The target is human interleukin-18.

Target sequence: YFGKLESKLSVIRNLNDQVLFIDQGNRPLFEDMTDSDCRDNAPRTIFIISMYKDSQPRGMAVTISVKCEKISTLSCENKIISFKEMNPPDNIKDTKSDIIFFQRSVPGHDNKMQFESSSYEGYFLACEKERDLFKLILKKEDELGDRSIMFTVQNED

Starting minibinder: NLEKEFEEMMEQLRENFEKNIKKIKSEKLRERIYEYFEETYKELLEAAEEAGEVTEYHLQQVKMVADFFKDILRLQ

Predicted structure:
């Protein structure tokens, strides 16, 4: 069971300070941006992180959404990262969901965050370079200290 | 001795939560997080009762919950 508690607006960056954004095709990508570029590309760079009460304390249960004209919510259905057109629901009755991730601080690094899939244990949001693109993917963690699954989250007013 | 340590850790867990929850400005959010904490606190007690004894597993669970709520409150 997940029950929505609060939502905040955030900018999400990988550990190379590249900014997460949604391109014109609704693909989640990372790109180098100045603070001015990040502001100019809003709302595609502003994510709604909604926190949920969880029946099992496994980490801070969150959904990650973006609002361009309609609200889309990040999903890891079938281990494939995509944004689906849906509002973050007020309640989710299951103990796992393709739209719920557990946000945790990296041990020893309070300012670095990991996001584990509630549906696929041991799978995390990660930044992966494919050709010239830096993509948000779902990746199985197979070694400690993997920087590709670590992010910073900057709250916006 | 484990039972005494468990009781002390549970008391410390609540004391730290009560201190940190005051930093949350939204009364509605405070109430929701407090309710979440109370449910979790009750579950920790019930797990030890159902086992019939306090073990190191139960102490580890209290520590994990303490770190969990510390993080939740810090990120608000």
């Amino acid at each position: 069971y997940f029950g929505k508690l609060e939502s905040k607006l955030s900018v999400i960056r990988n550990l190379n300070d590249q900014v997460l954004f949604i391109d014109q095709g609704n693909r989640p990508l990372f790109e180098d941006m100045t603070d001015s570029d990040c502001r100019d590309n809003a709302p595609r760079t502003i994510f709604i992180i909604s926190m949920y009460k969880d029946s099992q304390p496994r980490g801070m249960a969150v959904t990650i959404s973006v609002k361009c004209e309609k609200i889309s919510t990040l999903s890891c259905e079938n281990k494939i990262i995509s944004f689906k057109e849906m509002n973050p629901p007020d309640n989710i009755k299951d103990t796992k969901s393709d739209i719920i991730f557990f946000q945790r601080s990296v041990p020893g690094h309070d300012n670095k965050m990991q996001f584990e899939s509630s549906s696929y244990e041991g799978y995390f949001l990660a930044c992966e370079k494919e050709r010239d693109l830096f993509k948000l993917i779902l990746k199985k963690e197979d070694e400690l200290g993997d920087r590709s699954i670590m992010f910073t989250v900057q709250n916006e007013d | 001795n484990l039972e005494k340590e468990f009781e002390e850790m549970m008391e410390q867990l609540r004391e730290n939560f009560e201190k940190n929850i005051k930093k949350i400005k939204s009364e509605k959010l405070r109430e929701r997080i407090y309710e979440y904490f109370e449910e979790t606190y009750k579950e920790l007690l019930e797990a030890a009762e159902e086992a019939g004894e306090v073990t190191e597993y139960h102490l580890q669970q209290v520590k994990m919950v303490a770190d969990f709520f510390k993080d939740i409150l810090r990120l608000q």

All structures and binding changes here are computed predictions, not measurements.

## Mutant 1: positions 26 and 75

Next to the starting design, our first running best, the Ser26→Lys, Leu75→Phe mutant is predicted to bind worse. Binder Ser26 sits in a loop without a steady partner, while Leu75, on helix 3, rests against target Met60 and Met113. The mutant cannot be placed reliably, so the cause stays open.

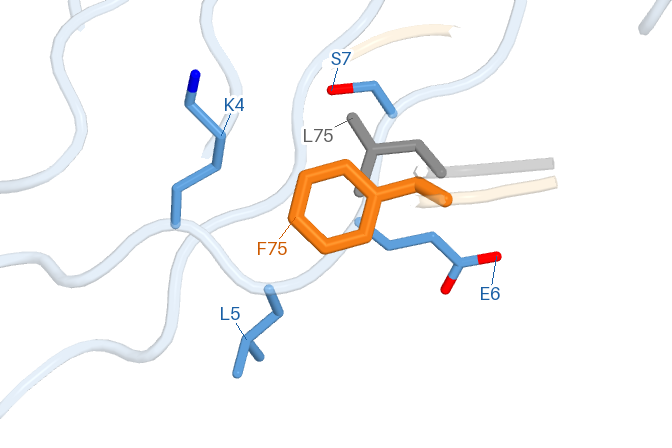
Leu75→Phe near target Lys4, Leu5, Glu6 and Ser7, with the old binder overlaid on the new pose (old side chain gray, new orange, target residues blue). The close-ups each come from a single predicted structure, whose polar contacts are dashed; the description keeps to bonds found in a majority of the models.

## Mutant 2: positions 36 and 68

For Tyr36→Gly with Phe68→Thr, the model expects binding to fall. Binder Tyr36, on helix 2, lies against target Lys53 and Asp54 and hydrogen-bonds to the latter's backbone. Phe68, on helix 3, covers target Pro57 and Gly59. No dependable pose emerges, plausibly because removing both rings strips away too much surface.

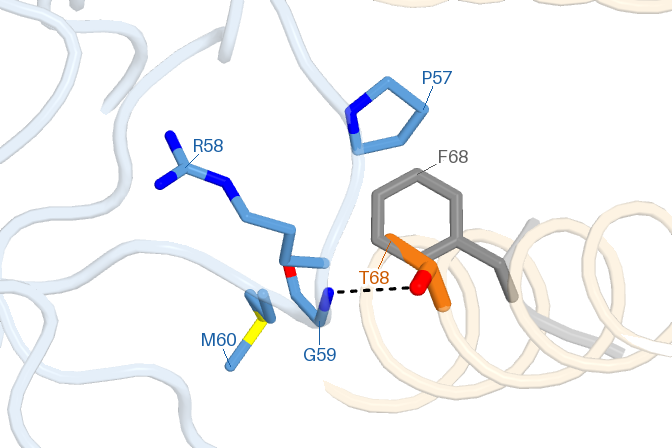
Phe68→Thr beside target Pro57, Arg58, Gly59 and Met60.

## Mutant 3: positions 32 and 75

Assuming the binder acquires Arg32→Glu and Leu75→Asn, the modelled complex is probably less stable. Arg32, on helix 2, touches target Leu5 and hydrogen-bonds to its backbone. The new pose is uncertain, but polar asparagine may be a poor partner for the target methionines that leucine covers.

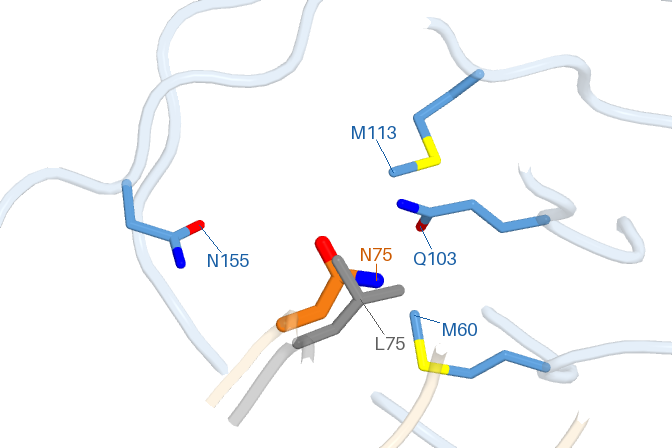
Leu75→Asn near target Met60, Gln103 and Met113.

## Mutant 4: positions 32 and 65

The Arg32→Phe, Val65→Arg mutant gives a predicted loss of affinity. Phenylalanine cannot reproduce arginine's hydrogen bond to target Leu5, and a long, charged side chain replaces a valine that only grazes target Pro57. Either could matter, and there is no trustworthy pose to consult.

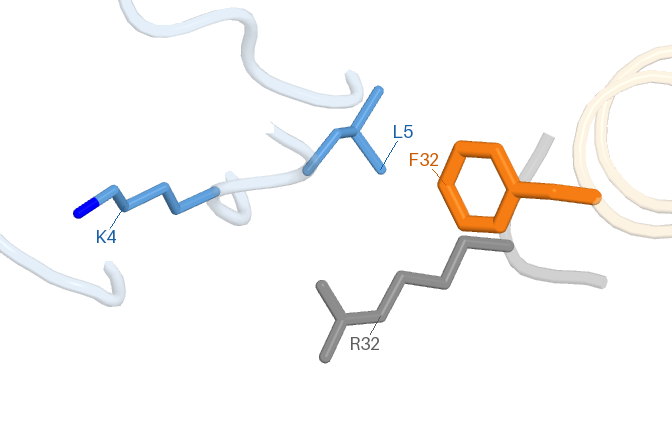
Arg32→Phe beside target Lys4 and Leu5.

## Mutant 5: positions 32 and 36

Next to the running best, the Arg32→Ala, Tyr36→Trp mutant is predicted to bind worse. Alanine shortens the reach toward target Leu5, and tryptophan enlarges the ring facing target Lys53 and Asp54. The binder's placement is unresolved, so contacts cannot settle the reason.

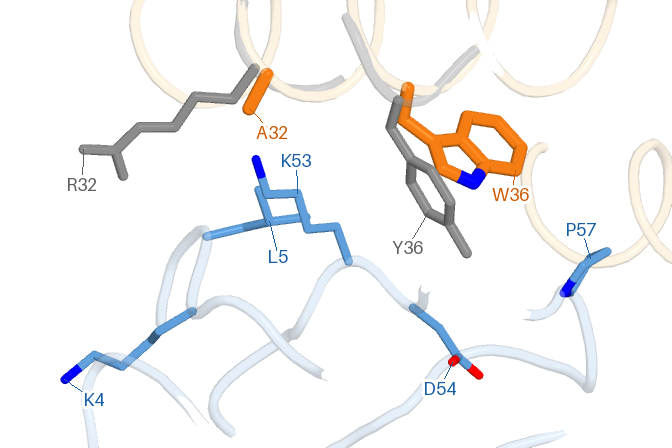
Tyr36→Trp and Arg32→Ala near target Leu5, Lys53 and Asp54.

## Mutant 6: positions 39 and 71

For Glu39→Asp with Asp71→Leu, the model expects binding to rise sharply. Shortening binder residue 39 removes its salt bridge to target Lys53. On helix 3, residue 71 trades a hydrogen bond to target Ser105 for packing against target Met60, Gln103, Arg104 and Met113. Binder Lys70 also gains a salt bridge to target Asp110.

Burying leucine against methionines probably outweighs the lost polar contacts, although the swaps are not tested separately. Both carry forward in the new running best.

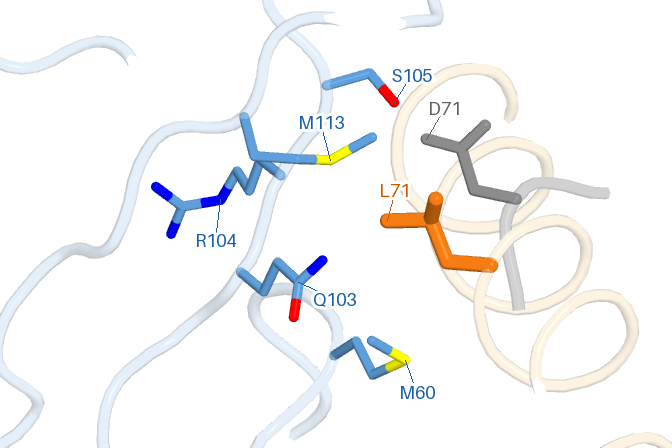
Asp71→Leu among target Met60, Gln103, Arg104, Ser105 and Met113.

## Mutant 7: positions 32, 36 and 75

With Arg32→Glu, Tyr36→Trp and Leu75→Phe, the complex is expected to be less stable. Binder Phe75 spreads beyond target Met60 to Glu6, Ser7, Lys8, Ile49 and Met51. However, binder residue 32 loses its hydrogen bond to the target Lys4 backbone, binder Leu29 leaves target Leu5 and Glu6, and binder Phe68 leaves target Pro57. Always check what happens away from a swap.

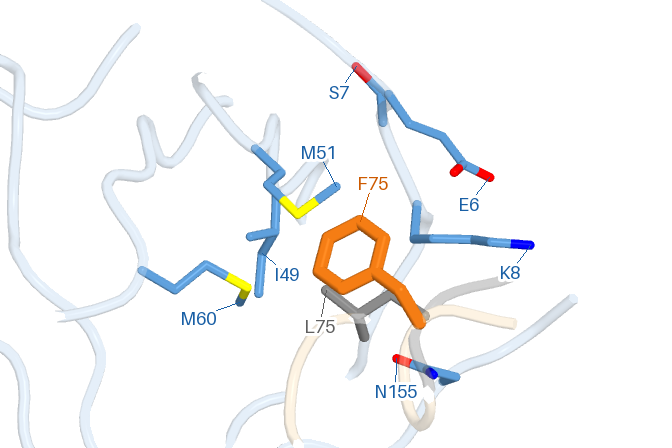
Leu75→Phe near target Glu6, Lys8, Ile49, Met51 and Met60.

## Mutant 8: positions 32, 40 and 68

The Arg32→Glu, Thr40→Tyr, Phe68→Ile mutant gives a large predicted gain in affinity. On helix 2, Thr40 meets only target Pro57, whereas tyrosine also lies against target Gln56 and hydrogen-bonds to the backbones of Asp54 and Gln56. Binder Ile68 keeps target Pro57 and Gly59 but releases Met60, and binder Glu32 merely brushes target Leu5.

Tyrosine is the likeliest contributor, since its ring and hydroxyl suit a proline loop with exposed backbone, but this is an inference. All three swaps join the running best.

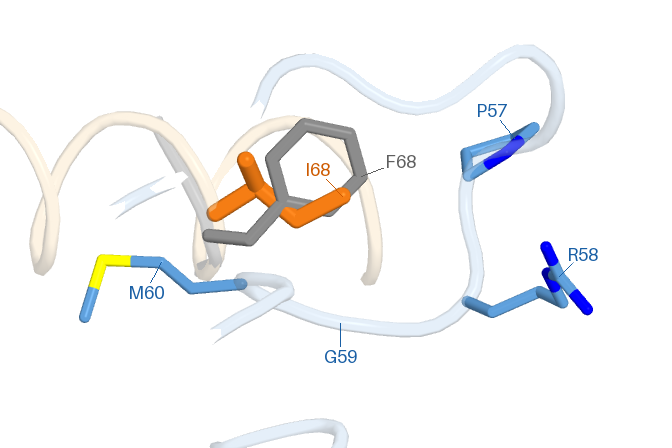
Phe68→Ile beside target Pro57, Gly59 and Met60.

## Mutant 9: positions 74 and 75

Next to the running best, the Arg74→Lys, Leu75→Phe mutant is predicted to bind about equally well. Binder residue 74 only skims the target in either form. Phe75 keeps target Met51 and Met60 and adds Glu6, Ser7, Lys8 and Ile49. The contacts do not explain why this earns nothing, and neither swap is kept.

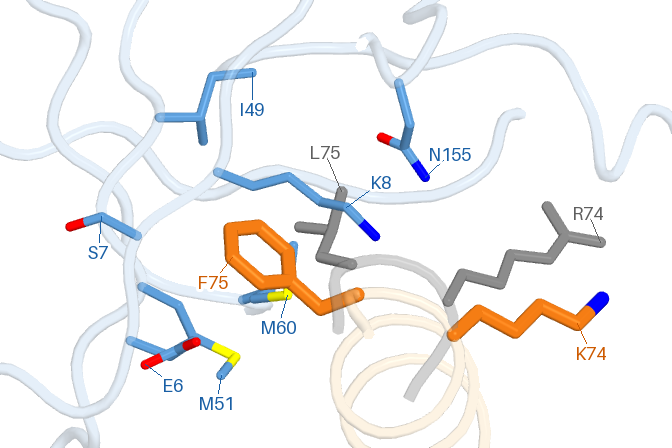
Leu75→Phe and Arg74→Lys near target Lys8, Met51, Met60 and Asn155.

## Mutant 10: positions 36, 72 and 75

For Tyr36→Trp, Ile72→Pro and Leu75→Phe, the model expects binding to fall steeply. Binder Trp36 and Phe75 retain their predecessors' partners, but Pro72 loses isoleucine's hold on target Met51 and Met60. Proline also lacks the backbone NH that a helix relies on, making it the main suspect in helix 3.

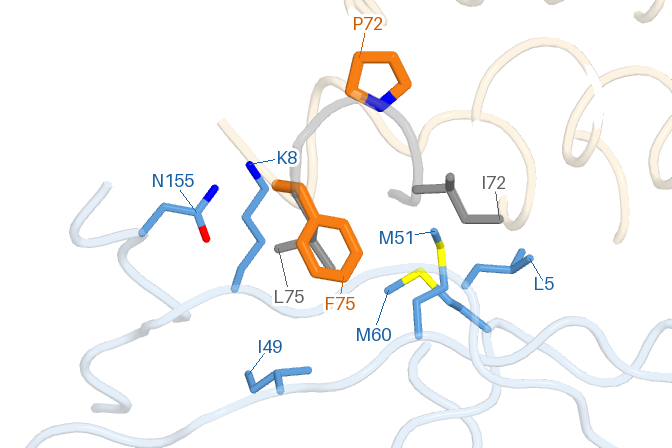
Leu75→Phe and Ile72→Pro near target Lys8, Met51 and Met60.

## Mutant 11: positions 61, 64 and 72

Assuming the binder acquires Gln61→His, Met64→Trp and Ile72→Val, the modelled complex is much less stable. Binder residue 61 stays marginal. Flexible Met64 fits against target Pro57, Arg58 and Arg104, which tryptophan hardly engages, perhaps because its rigid ring cannot follow the surface. Binder Val72 still reaches target Met51 and Met60, though it may fill the space less well.

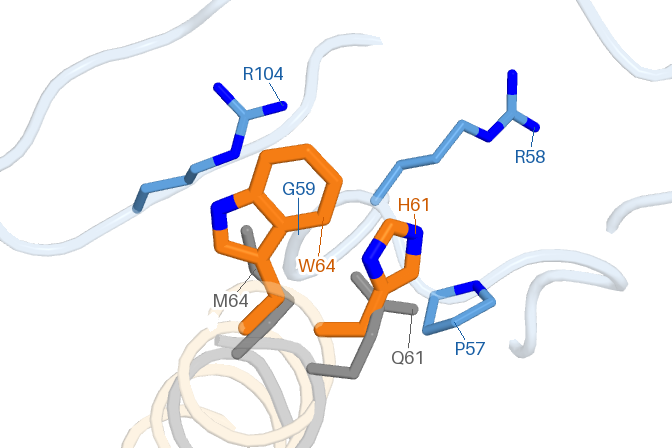
Met64→Trp and Gln61→His near target Pro57, Arg58 and Arg104.

## Mutant 12: positions 56, 64 and 68

The Glu56→Gln, Met64→Leu, Ile68→Phe mutant gives a large predicted loss of affinity. Binder Glu56 has no lasting target contact, while Met64 and Ile68 both press on the target's Pro57 loop. No reliable pose is found. Earlier designs accommodate Phe68, so any trouble it causes may depend on its changed neighbours.

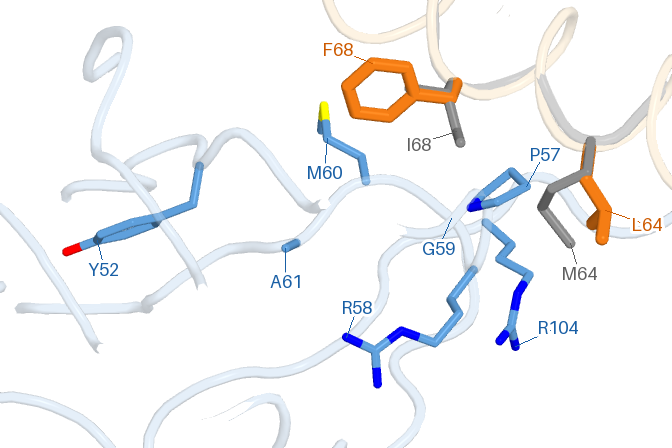
Ile68→Phe and Met64→Leu near target Pro57, Arg58, Gly59 and Arg104.

## Mutant 13: positions 67 and 76

Next to the running best, the Asp67→Tyr, Gln76→Trp mutant is predicted to bind slightly better. Binder Tyr67 preserves hydrogen bonding to target Ser105 and leans on Arg104. At the binder's end, Gln76's backbone hydrogen bond to target Lys8 gives way to a broad ring lying across target Glu6, Ser7, Lys8, Ile49 and Met51.

Losses elsewhere, including binder Lys70's salt bridge to target Asp110, may limit the benefit. Both swaps enter the running best.

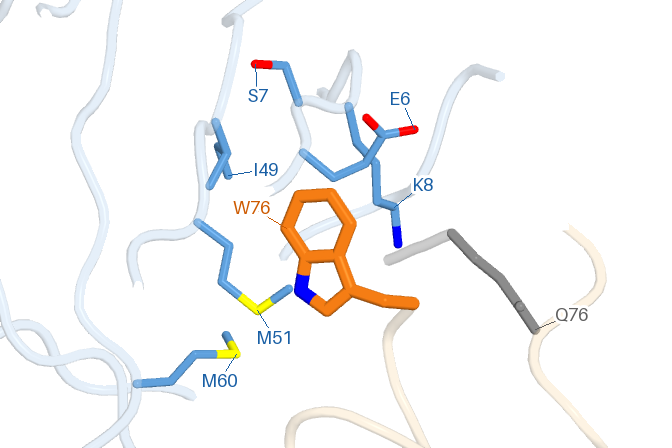
Gln76→Trp beside target Glu6, Ser7, Lys8, Ile49 and Met51.

## Mutant 14: positions 71, 74 and 76

For Leu71→Asp, Arg74→Lys and Trp76→Gln, the model expects binding to fall sharply. Binder Asp71 and Lys74 gain hydrogen bonds to target Ser105, but a charge now sits against target Met60 and the tryptophan's packing disappears. As in mutant 6, nonpolar coverage seems worth more here than extra hydrogen bonds, which must compete with water.

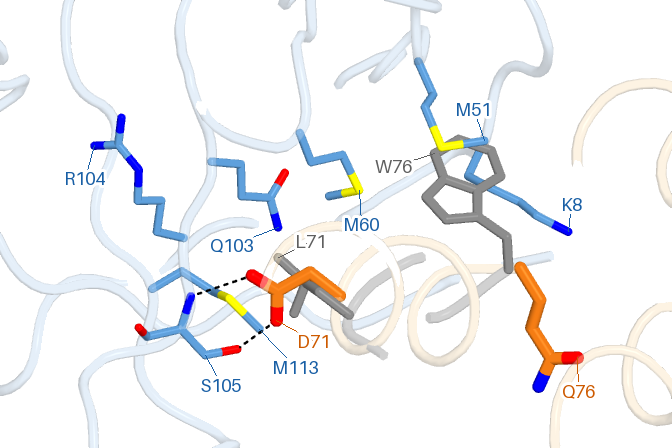
Trp76→Gln and Leu71→Asp near target Lys8, Met51, Met60 and Ser105.

## Mutant 15: positions 67, 70 and 75

With Tyr67→Asp, Lys70→Arg and Leu75→Phe, the complex is expected to be about as stable as before. Binder Asp67 leaves target Arg104 but still bonds to Ser105. Binder Arg70, replacing an unengaged lysine, forms a salt bridge with target Asp110, while Phe75 moves from target Met60 and Met113 toward Val153 and Asn155. Gains and losses may cancel, and the running best stands.

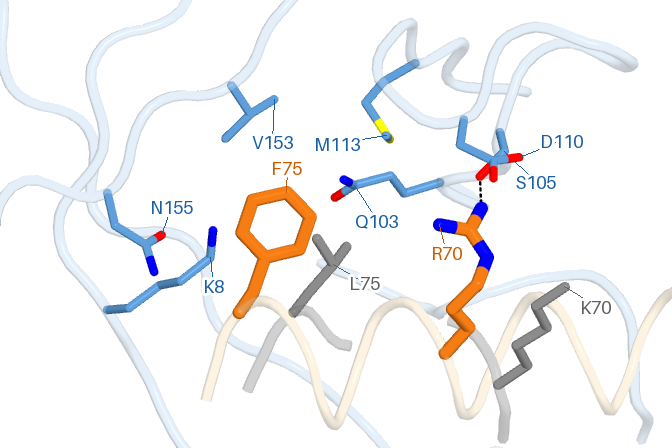
Leu75→Phe and Lys70→Arg near target Lys8, Ser105, Asp110 and Val153.

## Mutant 16: positions 40 and 64

The Tyr40→Val, Met64→Leu mutant gives a large predicted drop in affinity. Valine still touches target Pro57 but cannot make tyrosine's hydrogen bonds to the target backbone. Binder residue 64 slides from target Pro57 to Arg58 and Gly59, and the whole pose shifts. This fits an anchoring role for Tyr40, though Met64→Leu could share the blame.

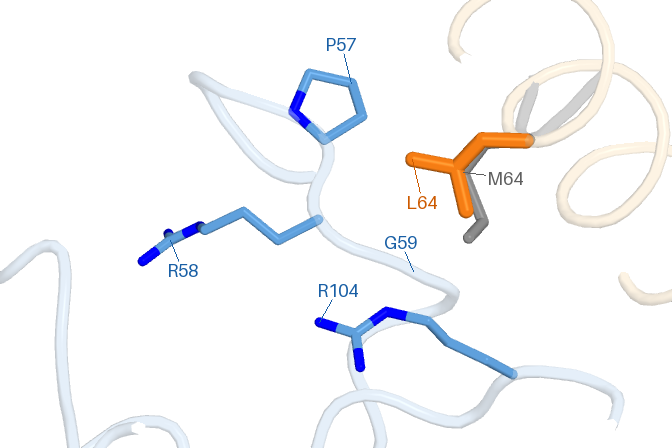
Met64→Leu near target Pro57, Arg58 and Gly59, with the old binder overlaid on the new pose.

## Mutant 17: positions 67 and 72

Next to the running best, the Tyr67→Asp, Ile72→Met mutant is predicted to bind about equally well. Binder Asp67 again keeps the bonds to target Ser105, suggesting the ring is dispensable. Binder Met72 holds target Met51 and Met60 and adds Leu5, while binder Leu75 loses target Lys8 and Met113. Neither swap carries forward.

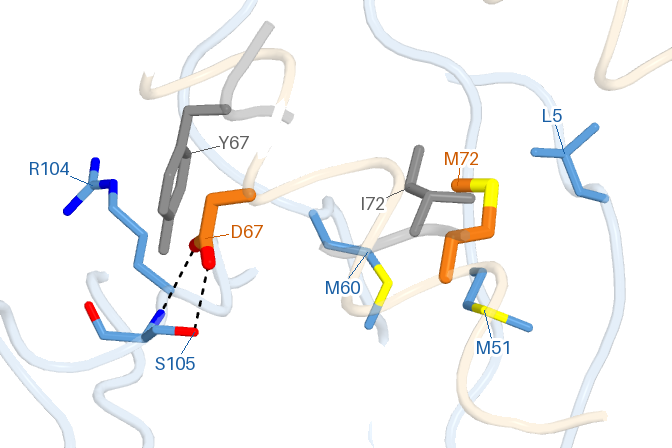
Tyr67→Asp and Ile72→Met near target Leu5, Met51, Met60 and Ser105.

## Mutant 18: positions 75 and 76

For Leu75→Ser with Trp76→Gln, the model expects binding to fall greatly. Leucine covers target Met60 and Met113, and tryptophan covers the target strands around Lys8 and Met51. With smaller, polar replacements the binder finds no convincing placement, which suggests that this end needs hydrophobic bulk.

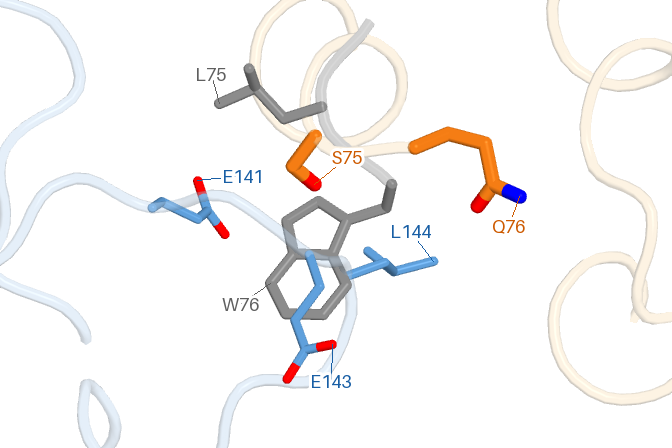
Leu75→Ser and Trp76→Gln with target Glu141, Glu143 and Leu144, the old binder overlaid on the new pose.

## The overall best

Mutant 13 is the overall best, predicted to bind far better than the start and modelled with a confident interface. It carries Arg32→Glu, Glu39→Asp, Thr40→Tyr, Asp67→Tyr, Phe68→Ile, Asp71→Leu and Gln76→Trp.

Final sequence: NLEKEFEEMMEQLRENFEKNIKKIKSEKLREEIYEYFEDYYKELLEAAEEAGEVTEYHLQQVKMVAYIFKLILRLW

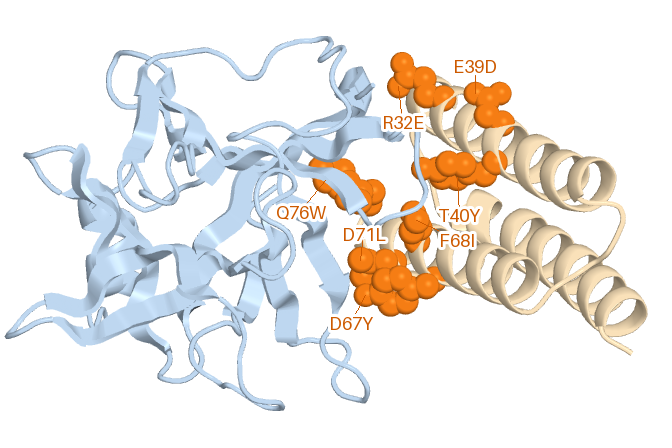
The final complex, with the target pale blue, the binder pale orange and side chains that differ from the start as orange spheres.

## What interleukin-18 wants from a binder

Because every mutant combines swaps, preferences at single positions are inferences. The predictions favor a hydrophobic binder face over target Met51, Met60 and Met113: leucine at 71, isoleucine or methionine at 72, and leucine at 75, with tryptophan at 76 extending toward target Lys8 and Ile49.

Along the target's Lys53 to Gly59 stretch, they favor binder tyrosines at 36 and 40, which combine packing with hydrogen bonds to the target backbone, supported by methionine at 64, valine at 65 and isoleucine at 68. Binder position 67 can bond to target Ser105 as either tyrosine or aspartate, and the salt bridge from position 39 appears expendable.

The predictions argue against proline at binder position 72, polar side chains at 71 or 75, shrinking either tyrosine at 36 or 40, and leucine or tryptophan at 64. Size alone is no guide: no mutant carrying Trp36 or Phe75 improves predicted binding, however broad its contacts look.